A phenylalanine on a strand of the target lies beneath both helices of this 72-residue minibinder. The target is the CBM21 domain of GSY2-interacting protein PIG2 from Saccharomyces cerevisiae. Every structure and outcome here comes from computation, not from an assay.

Target sequence: LNLSRGRPVFLQEITLLTGFHNMVIIGKVFVKNIYFDKKIIVRYTWDAWRTFHESECVYFSNANGILPGSNMDIFKFSIDDIHNPNDKDSNISQLEFCIQYLTWGVDRSRKEYWDNNDSANYKID

Starting design: SVRLSRSIDPTLFILYRLLDASRAAAREAKRRLGPGEREIGAAIDRILDGASAAELDLDRIERRLDAERRRQ

Co-folded model of the target and the binder:
């Protein structure tokens, strides 16, 4: 596991679950605790950004067992295999996504961070 | 440097889905609690923590199985 040089948000792992007729993509994301209020959004596309969707990550656990002393949590998102009526071959395309982390302090301080894989986005075939 | 695991095991698929459903039910139960129900809230938190710990164990198992498949 490569640590992301102190980045406040970065992807930990993708798990592709394949059932008989369906697929679920699970992502786990490390998020640094800066302020208490957090919103972690995954923006993703199946069609090279002609359209896109958003999924909000849900708190999963602290990261102490994997990244001791890091003051990070793990958030989780899921992308279900979504049938697109405009795309007759819904499983041929590459999943692309990026992760946005917004956090707010009580003094109205707002911080925004991205994990966009160094501006290339993440791509899963 | 992102780790990608591809699971084709039907039992693991079921277990991941079970853990998701359990967390969703636990979160809904917690949302319905009144302010004075601390003991029930703590039990729900233990359920949520346990489900997430179990899922991290499944991730470790899936990584091992995926690595074994790649060596073939």
């Amino acid at each position: 596991l490569n640590l992301s040089r102190g980045r406040p948000v970065f992807l930990q792992e993708i798990t592709l679950l394949t059932g008989f007729h369906n697929m679920v993509i699970i992502g786990k994301v490390f998020v640094k605790n800066i302020y208490f209020d957090k919103k972690i959004i995954v923006r993703y596309t199946w069609d090279a950004w002609r359209t896109f969707h958003e999924s909000e990550c849900v708190y999963f656990s602290n990261a102490n067992g994997i990244l001791p002393g890091s003051n990070m949590d793990i958030f989780k998102f899921s992308i279900d295999d979504i049938h697109n009526p405009n795309d007759k071959d819904s499983n041929i395309s590459q999943l692309e996504f990026c992760i946005q982390y917004l956090t707010w302090g009580v003094d109205r301080s707002r911080k925004e961070y991205w994990d966009n894989n160094d501006s290339a986005n993440y791509k899963i075939d | 440097s992102v780790r990608l695991s591809r699971s084709i095991d039907p039992t693991l698929f079921i277990l991941y889905r079970l853990l998701d459903a359990s967390r969703a039910a636990a979160r809904e139960a917690k949302r319905r609690l009144g302010p004075g129900e601390r003991e029930i809230g703590a039990a729900i938190d233990r359920i949520l923590d346990g489900a997430s710990a179990a899922e991290l164990d499944l991730d470790r198992i899936e990584r091992r199985l995926d690595a074994e498949r790649r060596r073939q």

That phenylalanine is F60, and binder R23, S52 and L56 rest against it. Binder residues 3 to 7 make backbone hydrogen bonds with target I14, L16 and T18. Binder D20, E55 and D59 form salt bridges at target lysines K28 and K76, while binder R63 pairs with target E13. Mutations always refer to the binder.

Round 1 tries R3I+D20R+I61L, which is predicted to be very harmful to binding. I3 lies against target I14 and L16 but lacks the backbone bond that R3 makes to I14. Binder position 20 reverses charge and switches partner from target K76 to D80, while position 61 stays off the interface. The pose shifts, and binder V2 takes over the bond to target I14, which suggests a slipped strand pairing. No single mutation can be blamed.

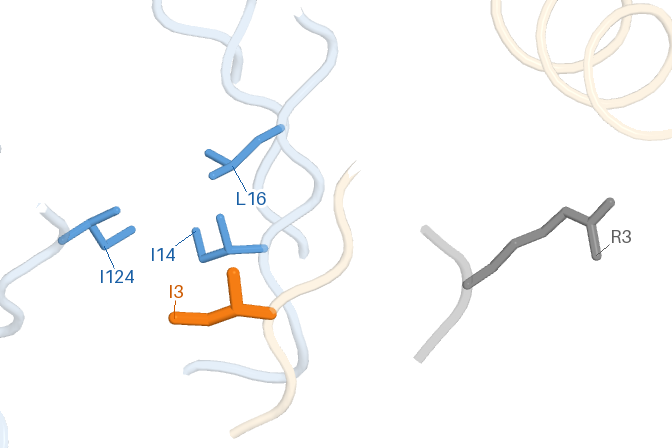
R3I near target I14, L16 and I124, with the old binder overlaid on the new pose, the old side chain gray, the new one orange and target residues blue. Throughout, dashed lines are the polar contacts of just the one model drawn; the text counts only contacts that most of the models share.

Round 2 applies S52W+D59Q+R63N to the starting design and greatly weakens the modelled association. Beforehand, S52 bonds to the backbone of target F60, and D59 and R63 pair with target K28 and E13. Afterwards the binder has no reliable placement, so crowding by tryptophan and the loss of two charges are only plausible causes.

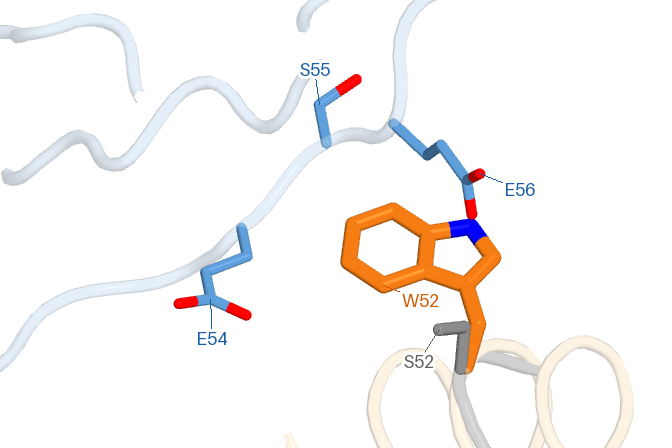
S52W with target E54, S55 and E56, the old binder overlaid on the new pose.

Under S5D+S52W+D59H, in round 3, the interface is expected to become far weaker. The binding pose is again uncertain. S5D puts an acid where serine hydrogen-bonds to acidic target E13, and D59H removes a charge that pairs with target K28. S52W recurs, which makes it a suspect without isolating it. The starting design stays.

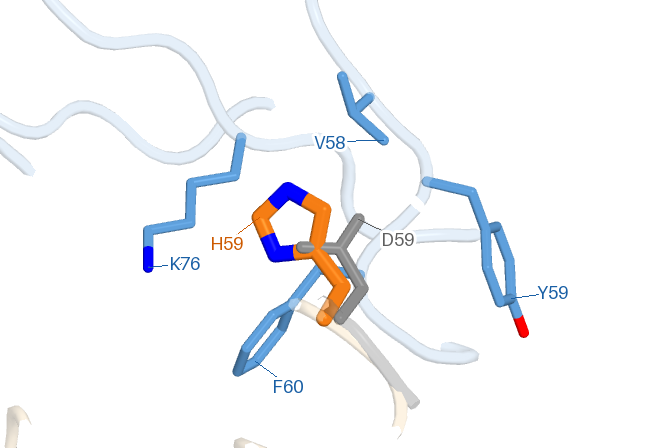
D59H with target V58, Y59, F60 and K76, the old binder overlaid on the new pose.

Round 4 makes L4I alone, which, per the model, probably enhances recognition of the target. On the binder's strand, leucine contacts target I14 and L16; isoleucine keeps both and also reaches I124. Its branched shape may fit this hydrophobic patch better, and beta-branched residues generally favor strands. This becomes the best design so far.

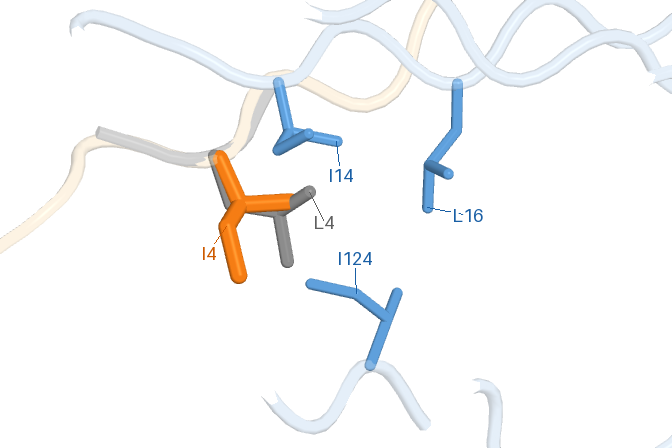
L4I among target I14, L16 and I124.

Round 5 adds S5Y+R27N+R63E, and the computed effect on binding is harmful. Y5 keeps the backbone pairing and lies over target E13 and T15, but loses serine's hydrogen bond to E13. In the first helix, N27 only grazes target V58 and drops arginine's bond to the Y59 backbone. E63 gives up the salt bridge to target E13 and may repel it. The combined loss of polar contacts is a likely cause, and the set is dropped.

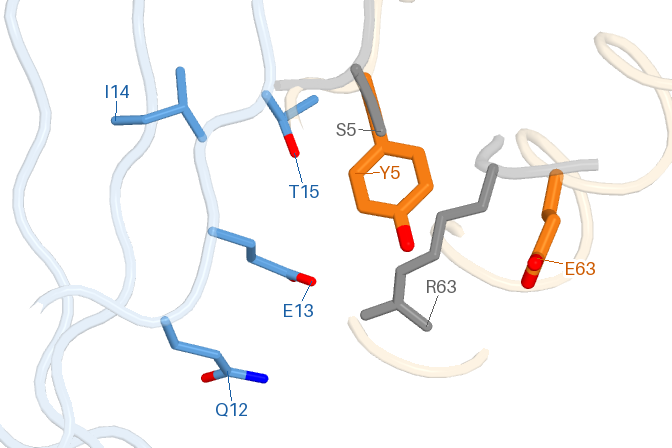
S5Y+R63E beside target Q12, E13, I14 and T15.

Round 6 tests S5Y+R17I+R63Y, which sharply weakens the predicted association relative to the best design so far. Binder R17, in the first helix, only brushes target V24 beforehand, whereas S5 and R63 both engage target E13. Two bulky rings may suit that acid poorly, but the variant yields no dependable pose in which to check.

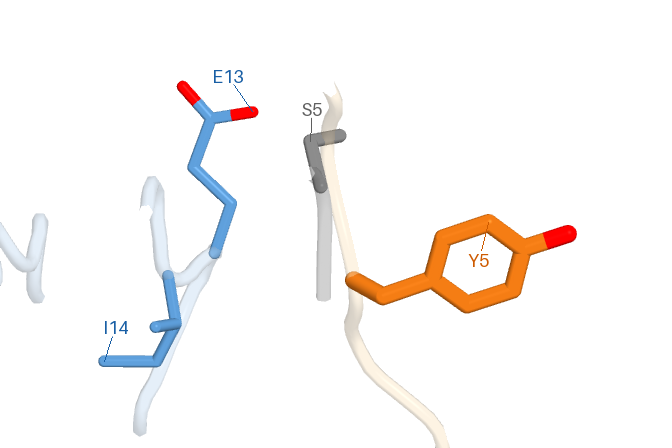
S5Y with target E13 and I14.

With I8T+D20E+L33A, in round 7, the modelled interface becomes neither stronger nor weaker. E20 preserves the salt bridge to target K76, so a longer acid seems acceptable. In the binder's loops, T8 makes a faint new contact with target T18, and position 33 has no lasting contact either way. None is carried forward.

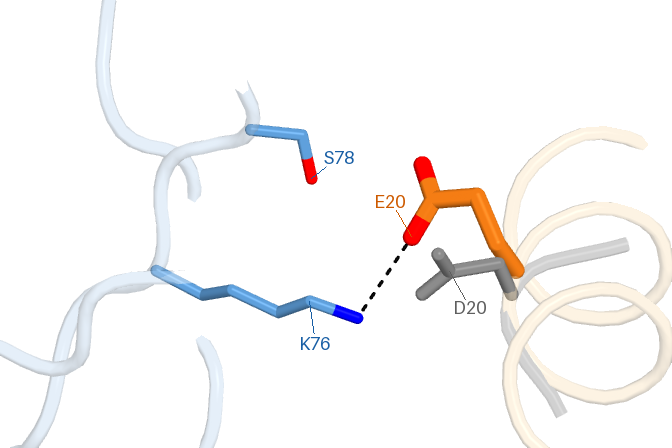
D20E near target K76 and S78.

Round 8 introduces S5F+S7Y+D20W, which the model suggests severely impairs recognition. The two serines belong to the strand paired with target I14, L16 and T18, and D20 pairs with target K76. With aromatic rings at all three positions, the binder cannot be placed with confidence. Excess bulk is a reasonable guess, though each mutation's share is unknown.

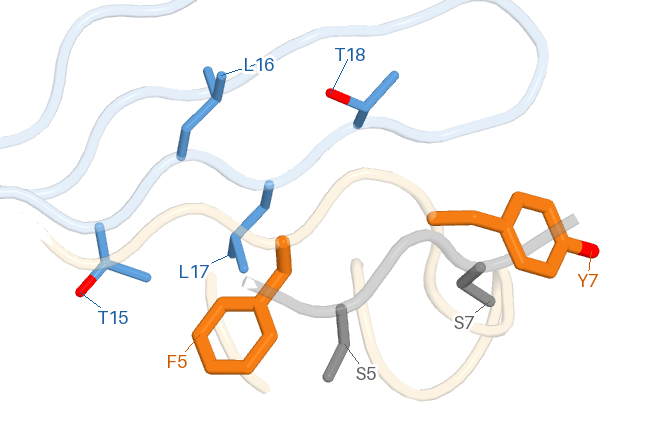
S5F+S7Y along target T15, L16, L17 and T18, the old binder overlaid on the new pose.

Round 9 brings S5R+E28A+S52T, predicted to be slightly beneficial for binding. R5 keeps the backbone bonds, replaces serine's hydrogen bond to target E13 with a salt bridge, and also bonds to target T15. T52 holds target F60 as serine does, and binder position 28 remains out of contact. Elsewhere, binder F13 and R17 settle against target V24. The small gain belongs to the set, and all three join L4I in the best design so far.

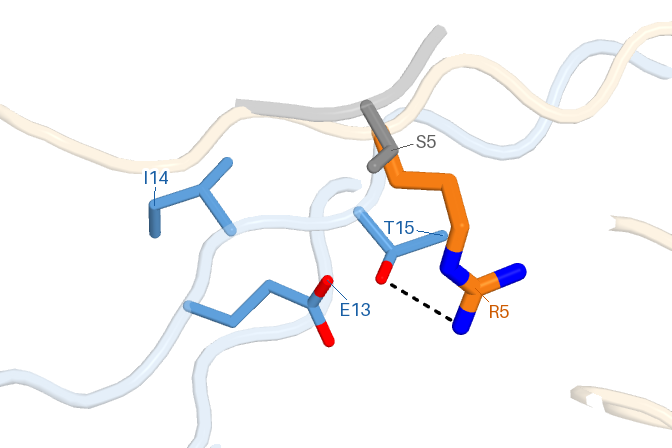
S5R beside target E13, I14 and T15.

In round 10, R5S+I8T+E62V strengthens the computed association over that design. Restoring serine gives up the side-chain contacts with target E13 and T15 but keeps the backbone bonds, so arginine's salt bridge appears dispensable. V62, in the second helix, lightly touches target T15, where glutamate has no steady contact, and T8 skims target T18 as isoleucine does. Binder Y16 gains packing against target I26, but these modest changes do not clearly explain the result. This is now the best design so far.

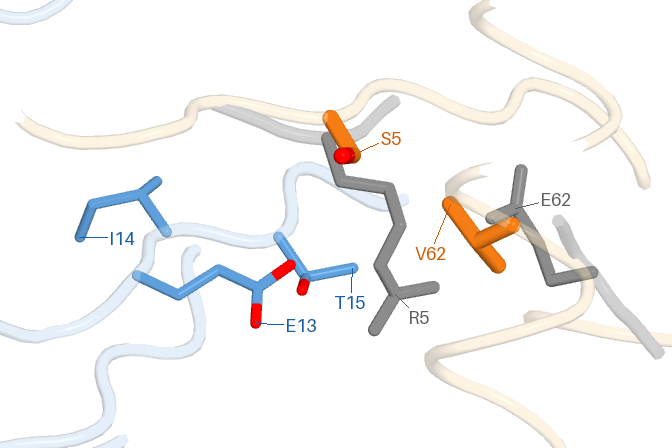
R5S+E62V near target E13, I14 and T15.

Under D20E+R27W+R63H, in round 11, the interface is expected to stay about as strong. E20 trades the salt bridge with target K76 for a hydrogen bond to S78, close to the like charge of target D80. W27 leans on target Y59 instead of bonding to its backbone, and H63 holds target E13 by a hydrogen bond in place of a salt bridge. Gains and losses may cancel, and the set is not kept.

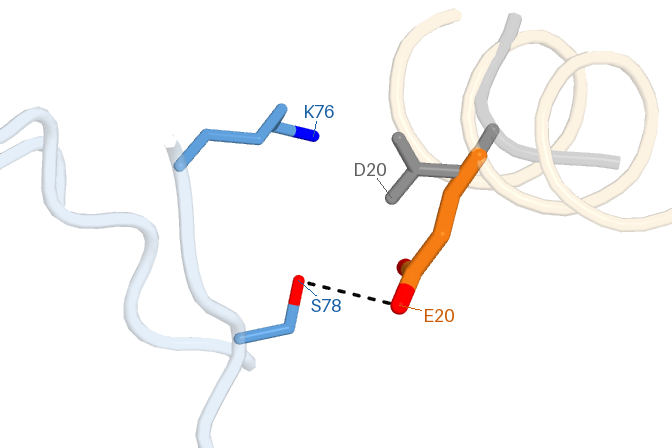
D20E with target K76 and S78.

Round 12 makes D20W alone, and per the model it probably impairs recognition severely. Tryptophan spreads over target V58, K76, F77 and S78, but the salt bridge is gone. Binder I4 also loses target I14 and L16, and binder Y16 loses target I26. Since round 11 loses the same bridge at no net cost, the likelier explanation is that the large ring disturbs the fit elsewhere. Aspartate stays.

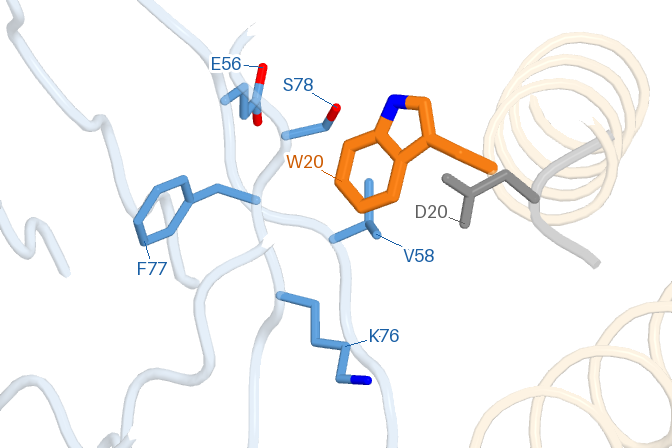
D20W among target E56, V58, K76, F77 and S78.

Round 13 tries S5T+R27N+A28E, which is inconsequential for predicted binding. T5 retains the backbone pairing, N27 gives up the bond to target Y59 and just reaches V58, and binder position 28 stays clear of the target. R27N is tolerated here, hinting that S5Y or R63E matters more in round 5. The best design so far is unchanged.

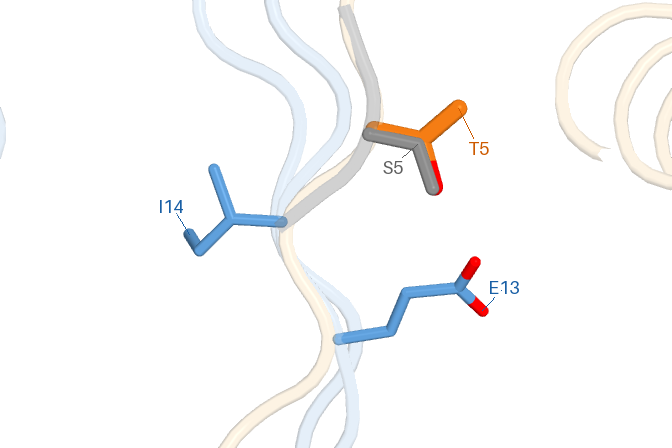
S5T beside target E13 and I14.

Round 14 tests S5T+G41Q+A51L, which leaves the modelled association essentially unaltered. T5 again bonds to the backbone of target I14 and L16, and positions 41 and 51 in the binder's second helix make no steady contact before or after. Threonine seems a fair substitute for serine, but the set is not adopted.

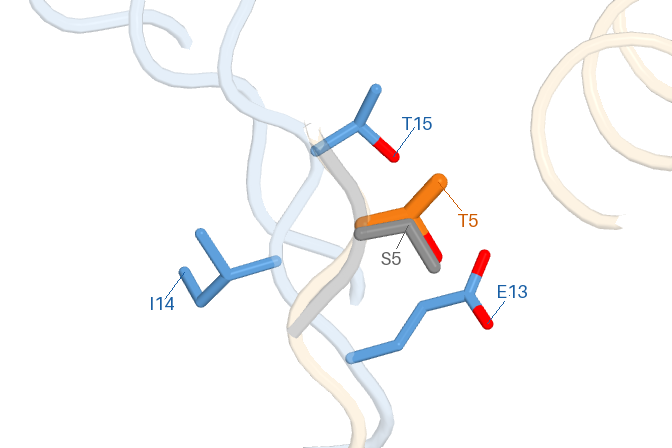
S5T with target E13, I14 and T15.

The best design overall comes from round 10 and carries L4I+I8T+E28A+S52T+E62V. It is predicted to bind far better than the start, with a confidently modelled interface.

Final design: SVRISRSTDPTLFILYRLLDASRAAARAAKRRLGPGEREIGAAIDRILDGATAAELDLDRIVRRLDAERRRQ

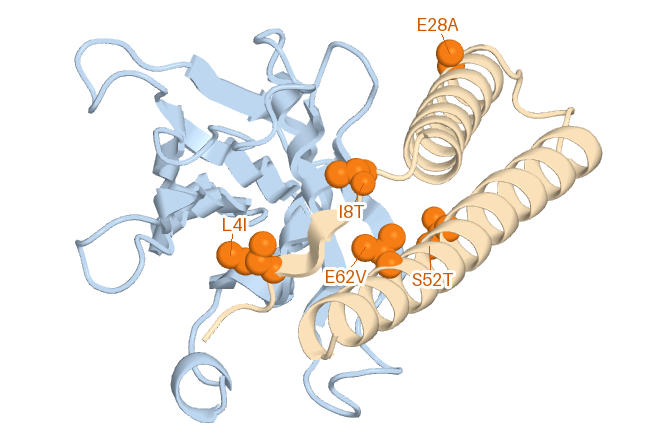
The whole final complex, with the target pale blue, the binder pale orange and side chains that differ from the start as orange spheres.

The predictions favor a binder strand paired with the backbone of target I14, L16 and T18. Isoleucine at binder position 4, against target I14 and L16, is the only improvement isolated by a single mutation. Position 5 accepts serine, threonine or arginine, and the best design keeps serine at 7. Binder F13 and Y16 cover target L17, V24 and I26, and binder L56 rests on target F60, though these three are never varied. A small hydroxyl side chain at binder position 52 suits the F60 backbone.

Around this packing, the predictions favor acids at binder positions 20, 55 and 59, facing target K76 and K28, and arginine or perhaps histidine at 63, facing target E13. Binder position 27 appears permissive. The clearest thing to avoid is tryptophan at 20. Aromatic residues at 5 or 7, tryptophan at 52, an acid at 5 or 63, and arginine at 20 also warrant caution, although the evidence against them comes only from combined mutations.